Side-chain substitutions in a nanobody against an immunity protein 40 domain

The target is an immunity protein 40 domain-containing protein from Moraxellaceae, possibly a single domain of it: MSQILEFYSRLGESLKNNGINEKALPISETNTILDIYLSNHFLVLGGDIYVKKINGSFELFYADWFYEGDNIEDSITKAKKYLRQFGRKDLYVSFVVK

The starting binder is a nanobody (VHH) of 121 residues: EVQLLESGGGLVQPGGSLRLSCAASGFTLGNLSMSWVRQAPGKGPEWVSGIRGGSGATYYADSVKGRFTISRDNSKNTLYLQMNSLRAEDTAVYYCAKVYRRGDEVDIRYRGQGTLVTVSS

The predicted pose of the binder on its target:
Amino acid sequence: MSQILEFYSRLGESLKNNGINEKALPISETNTILDIYLSNHFLVLGGDIYVKKINGSFELFYADWFYEGDNIEDSITKAKKYLRQFGRKDLYVSFVVK
Amino acid sequence: EVQLLESGGGLVQPGGSLRLSCAASGFTLGNLSMSWVRQAPGKGPEWVSGIRGGSGATYYADSVKGRFTISRDNSKNTLYLQMNSLRAEDTAVYYCAKVYRRGDEVDIRYRGQGTLVTVSS
């Protein structure tokens, strides 16, 4: 919990200017946050991928994924496998966790 | 800048058909998983149907399976819901939406303004 909040405080960027009351993380940091989610027993239901434009705003809904099962480890594995396909540095991810 | 605009709702008799459209602007639908969600008066949102980004795999709630068909036309950046064999219980405001589900709970991340479907004799 505090580990997650600290991570988002340091690396998260707000999507509020895009009408989304969440923070997004750089795609380069997603393996680390997913390990933290696993350690804290969070089920990752999926997430949304955004493109950060040069002016600092976000292009919404570049890509997404879903996990509809009940297994925490499988949800983390699916997220990592899906996110591995992206090589762009301007991508950000908003996770949906429970 | 991002907009979802639903249309095609209206008044229809039981057994009738309607085709709903959702025009997207400000982003590209084709790589995203999208859903239709409906909300009847005084009730919570109910997930109706979804289509996965990329593969285009389609999914349906049991209450509409066999009667409703979700599709998209990437050249028009538009999502569709073909509704056949309509029943009074299908009466609701229908939204195209980005959602995540946990069992019966629906977490609506983004949606349009909706289009009203009324099924009545």
């Amino acid at each position: 919990m505090s580990q997650i909040l600290e991570f988002y405080s340091r690396l998260g960027e707000s999507l509020k200017n895009n009408g989304i009351n969440e923070k997004a993380l750089p795609i380069s940091e997603t393996n680390t946050i997913l390990d933290i989610y696993l350690s804290n027993h969070f089920l990752v239901l999926g997430g949304d991928i955004y493109v950060k434009k040069i002016n600092g705003s976000f292009e919404l809904f570049y890509a997404d994924w879903f996990y509809e099962g009940d297994n925490i480890e499988d949800s983390i594995t699916k997220a990592k496998k899906y996110l591995r396909q992206f090589g762009r540095k301007d991508l950000y991810v908003s996770f949906v966790v429970k | 800048e991002v907009q979802l605009l639903e249309s095609g709702g209206g008044l229809v008799q039981p057994g009738g058909s309607l085709r709903l459209s959702c025009a997207a602007s400000g982003f590209t639908l084709g790589n995203l998983s999208m859903s239709w969600v409906r909300q009847a008066p005084g009730k919570g949102p109910e997930w109706v149907s979804g289509i996965r980004g990329g593969s285009g795999a389609t999914y349906y709630a049991d209450s509409v399976k066999g009667r409703f068909t979700i599709s998209r036309d990437n050249s028009k950046n538009t999502l569709y819901l073909q509704m056949n064999s309509l029943r009074a219980e299908d009466t609701a405001v229908y939204y195209c939406a980005k959602v995540y589900r946990r069992g019966d709970e629906v977490d609506i991340r983004y949606r349009g303004q909706g289009t009203l479907v009324t099924v009545s004799s």

The site consists mainly of strands and loops. The target offers nonpolar side chains such as Leu45, Leu60, Phe66 and Val96, the acids Glu22, Asp48, Asp64 and Glu68, and the basic Lys98. The nanobody meets it mostly through the CDR1 and CDR3 loops. Numbering runs sequentially along each chain and follows no antibody scheme, and both chains happen to have a Lys98. All structures and binding effects described here come from computation, not from experiment. Each trial modifies the running best, which at first is the starting binder.

Trial 1 makes R101Q in CDR3, and predicted affinity decreases. Binder Arg101 only grazes target Leu45 and Glu68, and the glutamine variant cannot be placed reliably. Removing a positive charge near Glu68 may matter, but such marginal contacts explain little.

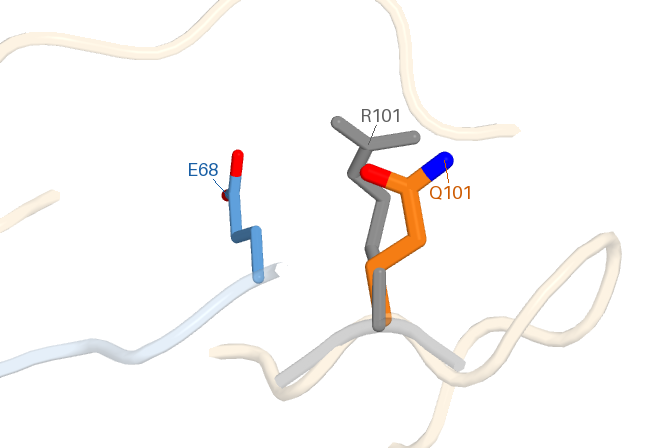
R101Q is overlaid on the earlier pose near target Glu68, with the old side chain gray, the new one orange and the target residue blue. In every panel, a dashed line is a polar contact in that particular model; a bond that most other predictions lack is treated as absent in the text.

Trial 2 combines S33N, K98N and Y100K, which together are predicted to weaken binding. Beforehand, the backbone of binder Ser33 hydrogen-bonds to target Asp64, and binder Lys98 forms salt bridges with target Asp48 and Asp64. Binder Tyr100 lies against target Gly46, Gly47, Phe66 and Val96. The variant has no dependable pose, and the loss cannot be assigned to any one substitution.

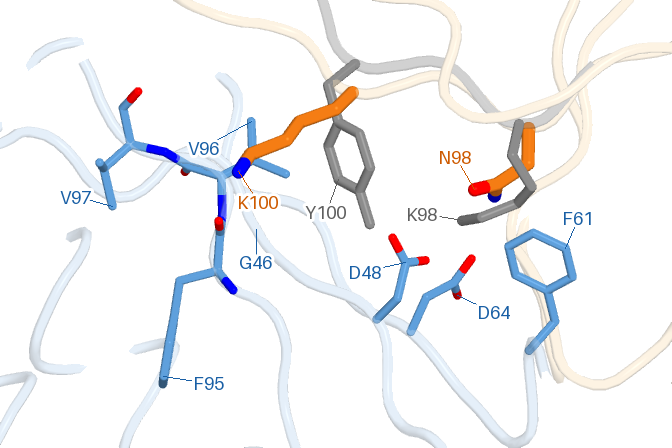
Y100K and K98N are overlaid on the earlier pose near target Gly46, Asp48, Asp64 and Val96.

In trial 3, K98F is expected to reduce affinity. Phenylalanine cannot replace the salt bridges from binder Lys98 to target Asp48 and Asp64. Its own placement is uncertain, but a ring here probably leaves those carboxylates without a compensating charge.

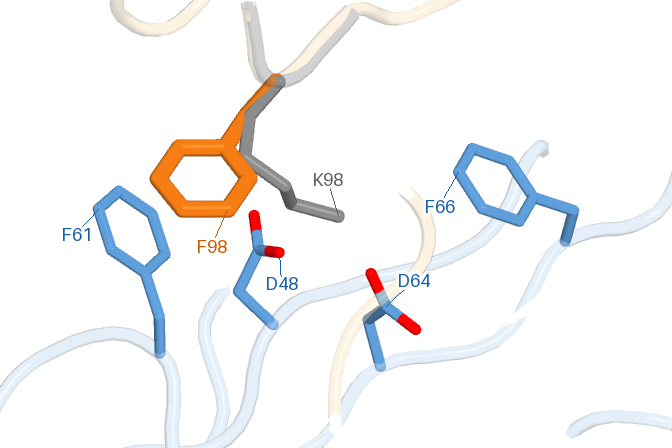
K98F is superimposed on the earlier pose beside target Asp48, Phe61, Asp64 and Phe66.

Trial 4 introduces D107I in CDR3, and predicted affinity increases greatly. Binder Asp107 hardly reaches target Val96, whereas isoleucine rests against target Val96 and Lys98. A branched hydrocarbon plausibly suits the valine and the lysine's nonpolar stem, and it avoids the cost of stripping water from a carboxylate. Binder Arg101 also gains contact with target Glu68, and binder Arg109 with Val96. This variant becomes the running best.

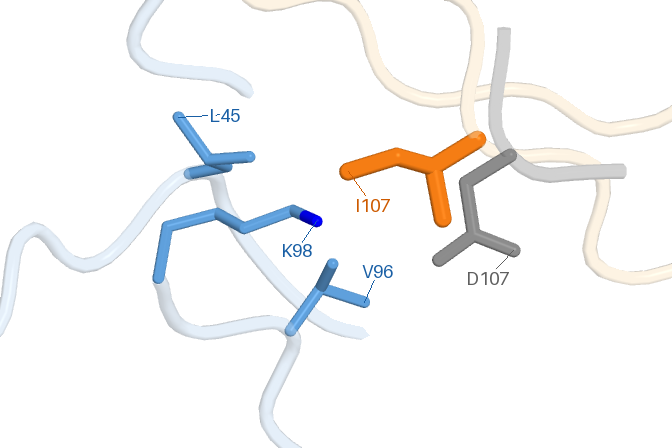
D107I is shown with target Leu45, Val96 and Lys98.

Y100H, in trial 5, is predicted to destabilize the complex severely. Binder Tyr100 covers the target strand from Leu45 to Asp48, touches Phe66 and Val96, and hydrogen-bonds to Asp48 and the Gly47 backbone. Glycines leave room for a large ring to approach a strand closely. Histidine yields no reliable pose, and is probably too short to fill this space and reach the same partners.

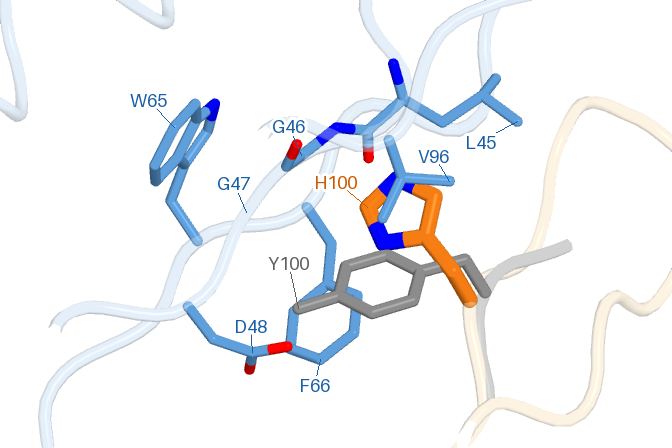
Y100H is laid onto the earlier pose among target Gly46, Gly47, Asp48, Phe66 and Val96.

Trial 6 joins L32Y, R52E and R109Y, and predicted affinity decreases sharply. In the running best, binder Leu32 touches target Tyr62, binder Arg52 pairs with target Glu68, and binder Arg109 pairs with target Glu22 and Asp48. The new contacts are unresolved. Removing positive charges and adding an acid likely suits this acidic surface poorly, though the individual effects cannot be separated.

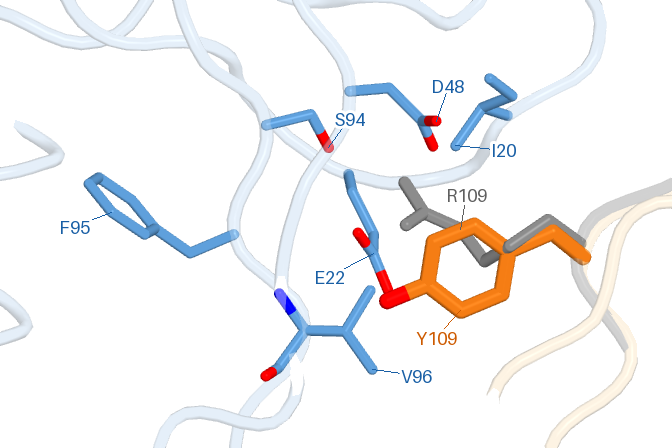
R109Y is overlaid on the earlier pose near target Glu22, Asp48, Ser94 and Val96.

Trial 7 makes T28V, V99M and Y100V, a set expected to reduce affinity greatly. Binder Thr28 contacts target Tyr62, partly through a backbone hydrogen bond, while binder Val99 just brushes target Phe66. No trustworthy pose emerges. Losing the ring and hydroxyl of binder Tyr100 is a likely cause given trial 5, but the other substitutions may contribute.

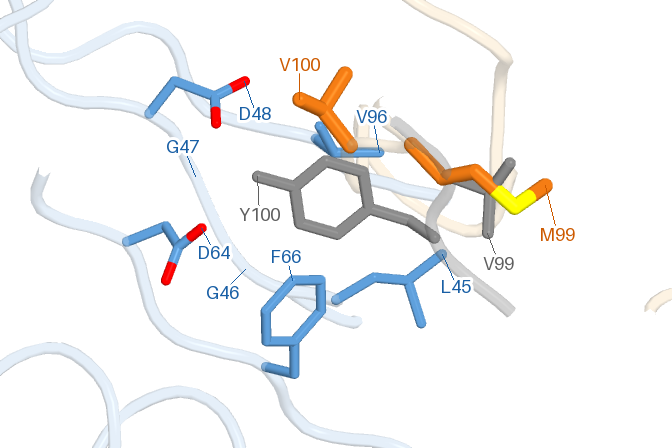
Y100V and V99M are superimposed on the earlier pose with target Gly47, Asp48, Asp64 and Phe66.

In trial 8, R52I in CDR2 is predicted to weaken binding substantially. Binder Arg52 lies against target Phe66 and forms a salt bridge with target Glu68. The isoleucine variant cannot be positioned with confidence. A short, branched side chain presumably lacks the reach and the flat, charged end that suit an aromatic ring beside an acid.

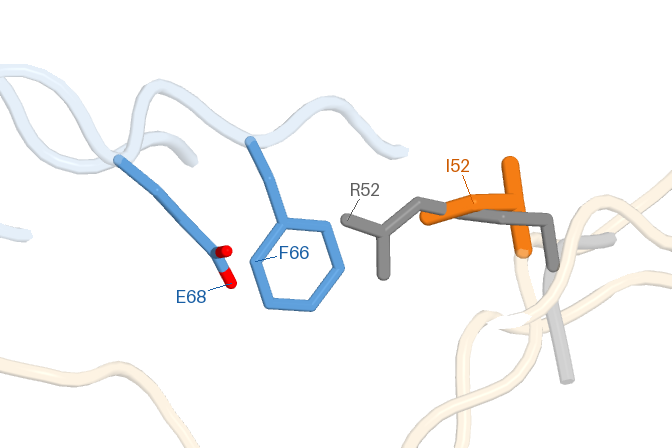
R52I is shown with target Phe66 and Glu68.

Trial 9 changes CDR1 with F27R, L32Q and S33D, and predicted affinity decreases steeply. Binder Phe27 and Leu32 both touch target Tyr62 beforehand, and binder Ser33 hydrogen-bonds to target Asp64. Without a reliable new pose, one can only infer that the polar replacements spoil nonpolar packing, that the added aspartate repels Asp64, or both.

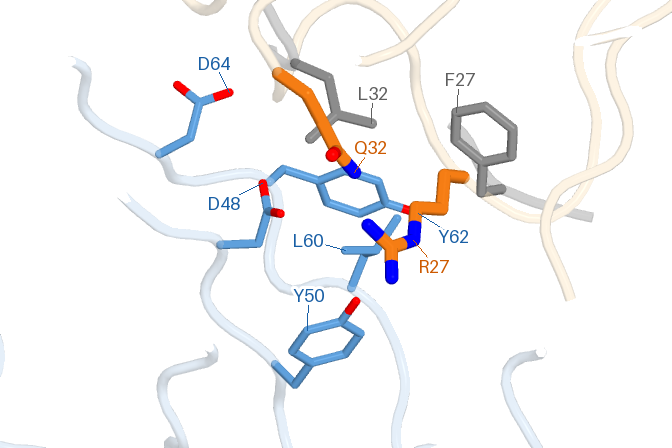
F27R and L32Q are laid onto the earlier pose near target Leu60, Tyr62 and Asp64.

R102Y, in trial 10, is expected to enhance affinity. At this CDR3 position, arginine and tyrosine both contact target Leu43, Leu45 and Lys98. The partners stay the same, so the benefit probably lies in chemistry: a neutral ring suits the leucines and places no positive charge beside the lysine. The substitution is carried forward, even though binder Arg52 loses its salt bridge to target Glu68. That suggests the bridge may not be the whole explanation for trial 8.

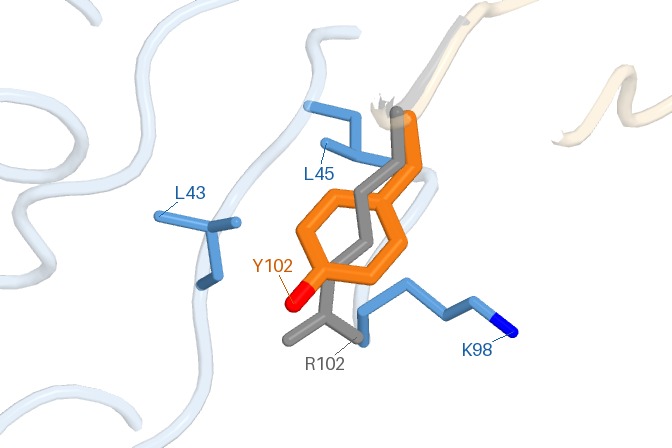
R102Y is shown against target Leu43, Leu45 and Lys98.

Trial 11 combines S33N, V99A and R109K, and is predicted to stabilize the complex. Binder Asn33 keeps serine's hydrogen bonds to target Asp64 and adds packing against it, while binder Ala99 has no persistent target contact. Binder Lys109 retains arginine's links to target Asp48 and Ser94, adds a salt bridge to Glu22 and touches Phe61. All three substitutions enter the running best, although this trial cannot tell which of them helps.

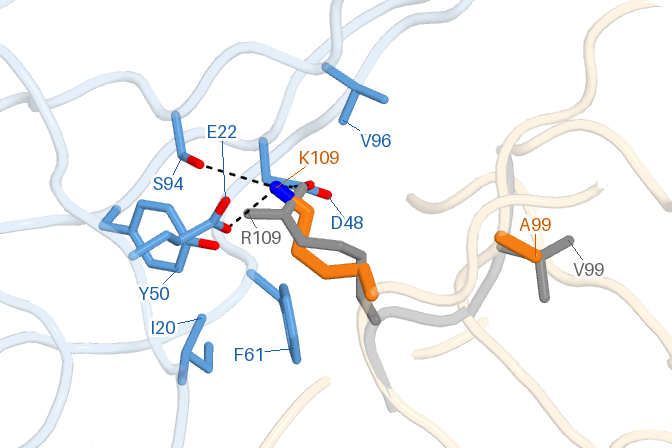
R109K and V99A are shown with target Glu22, Asp48, Phe61 and Ser94.

Trial 12 makes the reversal K109R, and predicted affinity increases. Binder Arg109 gives up target Glu22 and Phe61 and keeps Asp48 and Ser94. It also touches target Ile20 and hydrogen-bonds to the Phe95 backbone, probably because its guanidinium group can donate hydrogen bonds across a wider span than lysine's amine. Arginine is kept. The gain in trial 11 therefore seems to come from S33N, V99A or both, which shows how a favorable group can conceal an unfavorable member.

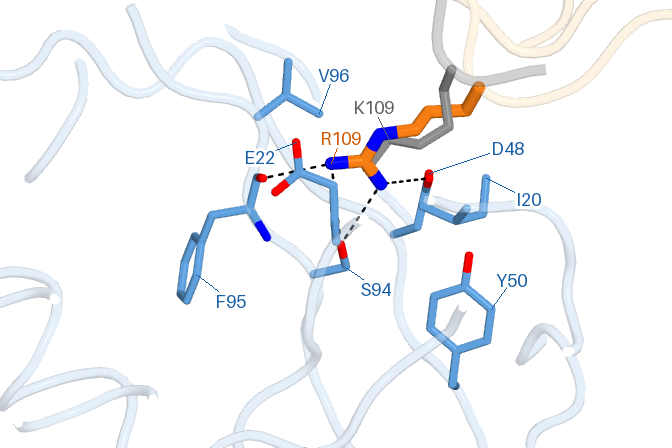
K109R is shown among target Ile20, Glu22, Asp48, Ser94 and Phe95.

In trial 13, N31M leaves predicted affinity essentially unchanged. Asparagine and methionine at this CDR1 position both lean on target Tyr62, so the extra nonpolar surface apparently adds little. The running best retains Asn31.

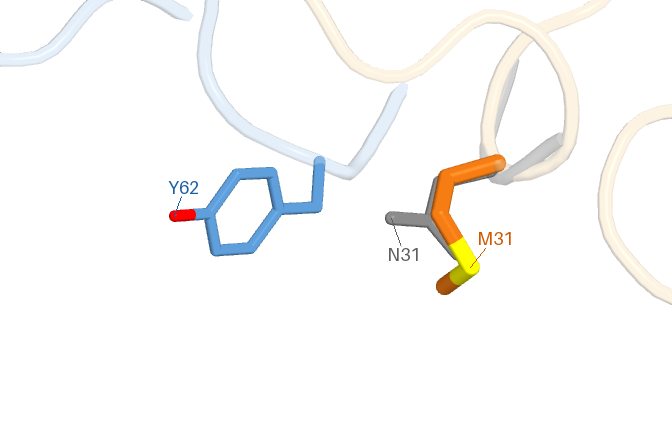
N31M is shown beside target Tyr62.

Trial 14 introduces F27N, which is predicted to weaken binding greatly. Binder Phe27 rests on target Leu60, whereas asparagine makes no lasting contact. Binder Arg109 and Tyr110 also lose touch with target Ile20, and Tyr110 loses its hydrogen bond to target Tyr50. The CDR1 ring may therefore help position CDR3 as well as making its own contact.

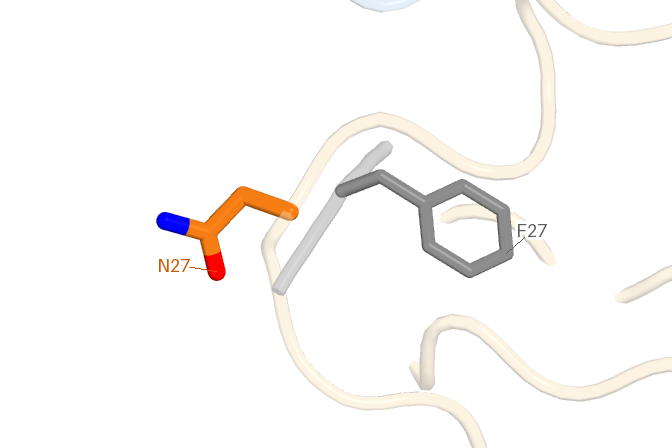
F27N is shown with the old binder laid onto the new pose and no target residue near enough to draw.

With K98E, Y102R and R109F in trial 15, predicted affinity decreases sharply. Binder Lys98 and Arg109 both pair with target Asp48 in the running best, and these substitutions put an acid and an uncharged ring in their place. Binder position 102 also regains a positive charge beside target Lys98. The pose is uncertain and no effect is isolated, but each change plausibly worsens the match of charges.

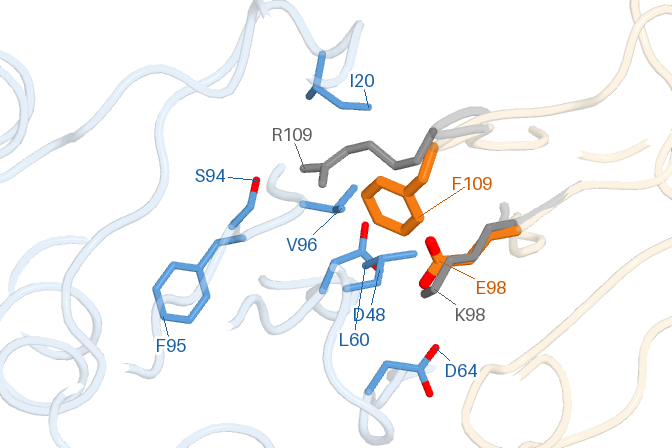
R109F and K98E are overlaid on the earlier pose near target Ile20, Asp48, Asp64 and Ser94.

Trial 16 makes R109M alone, and it is expected to reduce affinity by a wide margin. Methionine touches target Val96 but loses arginine's contact with Ile20, its salt bridge to Asp48 and its hydrogen bonds to Ser94 and Phe95. Binder Lys98 and Tyr100 also lose packing against Asp48. A long side chain seems insufficient here without charge and hydrogen-bond donors.

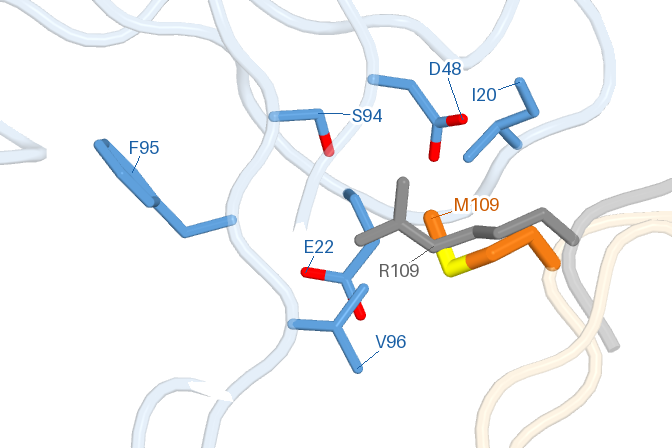
R109M is shown with target Ile20, Asp48, Ser94, Phe95 and Val96.

Trial 17 brings together N31P, R52K and K98R, which are predicted to destabilize the complex strongly. Binder Pro31 still touches target Tyr62, and binder Lys52 still touches target Phe66. Binder Arg98 keeps the salt bridges to target Asp48 and Asp64 but loses lysine's packing against them and Leu60. Preserving charge evidently does not guarantee fit, although the contacts neither fully explain so large a loss nor single out its source.

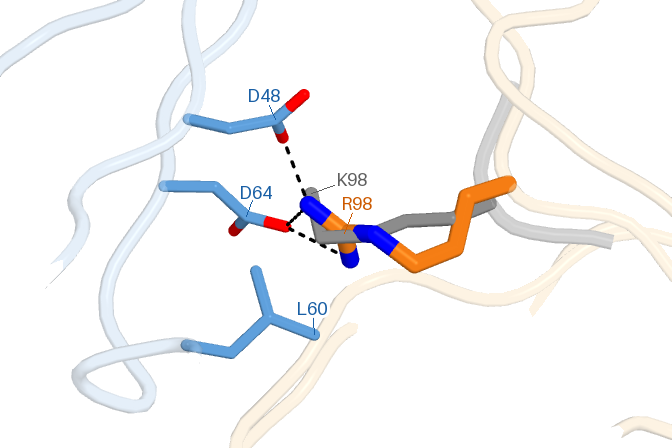
K98R is shown with target Asp48, Leu60 and Asp64.

In trial 18, L29F decreases predicted affinity. Neither side chain at this CDR1 position is in steady contact with the target. Binder Asn31 loses its contact with target Tyr62 while binder Thr28 gains one, and binder Lys98 loses packing against target Asp48. The bulkier ring may act indirectly by shifting the loop.

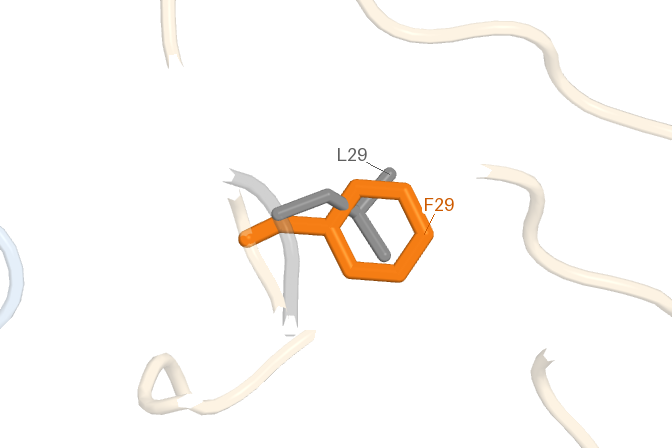
L29F is shown with no target residue close enough to draw.

N33Y, in trial 19, is predicted to weaken binding. Tyrosine preserves the backbone hydrogen bond to target Asp64 and the contact with Phe66, but loses asparagine's side-chain hydrogen bond and packing with Asp64. A new contact between binder Tyr59 and target Phe66 apparently does not compensate, and the running best keeps Asn33.

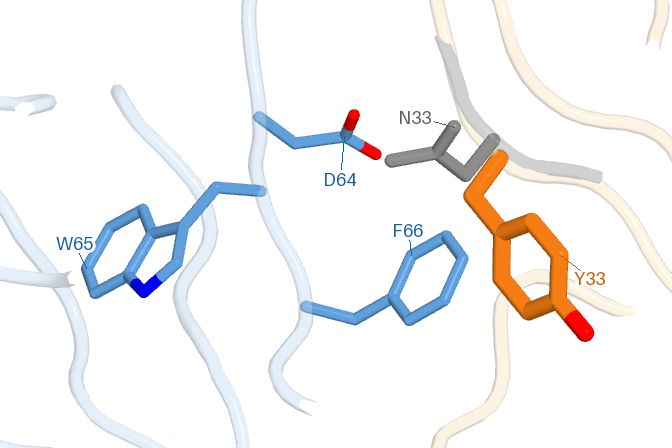
N33Y is shown beside target Asp64, Trp65 and Phe66.

The best design overall comes from trial 12 and carries S33N, V99A, R102Y and D107I. Its predicted affinity is far higher than that of the starting binder, and its interface is modelled with confidence.

Its sequence is: EVQLLESGGGLVQPGGSLRLSCAASGFTLGNLNMSWVRQAPGKGPEWVSGIRGGSGATYYADSVKGRFTISRDNSKNTLYLQMNSLRAEDTAVYYCAKAYRYGDEVIIRYRGQGTLVTVSS

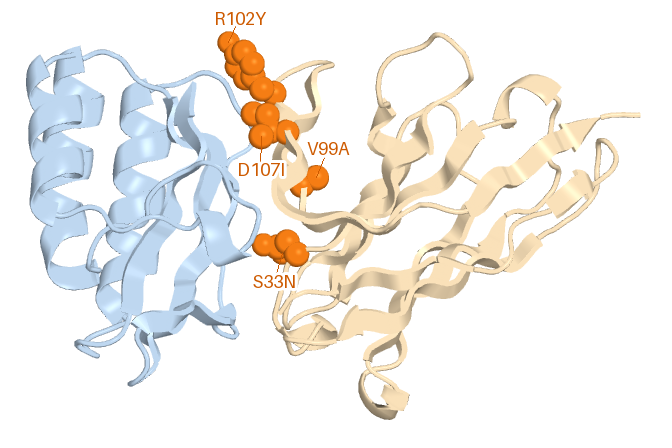
The whole final complex is shown with the target pale blue, the binder pale orange and the side chains that differ from the start as orange spheres.

For this target, the predictions favor a polar center organized around target Asp48 and Asp64. On the binder, Lys98 bridges these acids, Arg109 joins Asp48 to the neighboring target strand, and Tyr100 covers the target's glycines while hydrogen-bonding to Asp48. Binder position 33 suits a compact, neutral hydrogen-bonding residue such as asparagine. Around that center, the predictions favor nonpolar or aromatic side chains: binder Ile107 against target Val96 and Lys98, binder Tyr102 against target Leu43 and Leu45, and binder Phe27 against target Leu60. They also favor keeping binder Arg52 on target Phe66 and Leu29 within CDR1, while binder position 31 tolerates methionine.

The changes to avoid, on these predictions, are removing the positive charge at binder positions 98 or 109, shrinking the aromatic residues at 27 or 100, and putting a bulky ring at 29 or 33. Aspartate at 107, arginine at 102 and glutamine at 101 are also disfavored. Even exchanges between lysine and arginine call for care, since shape appears to matter here along with charge.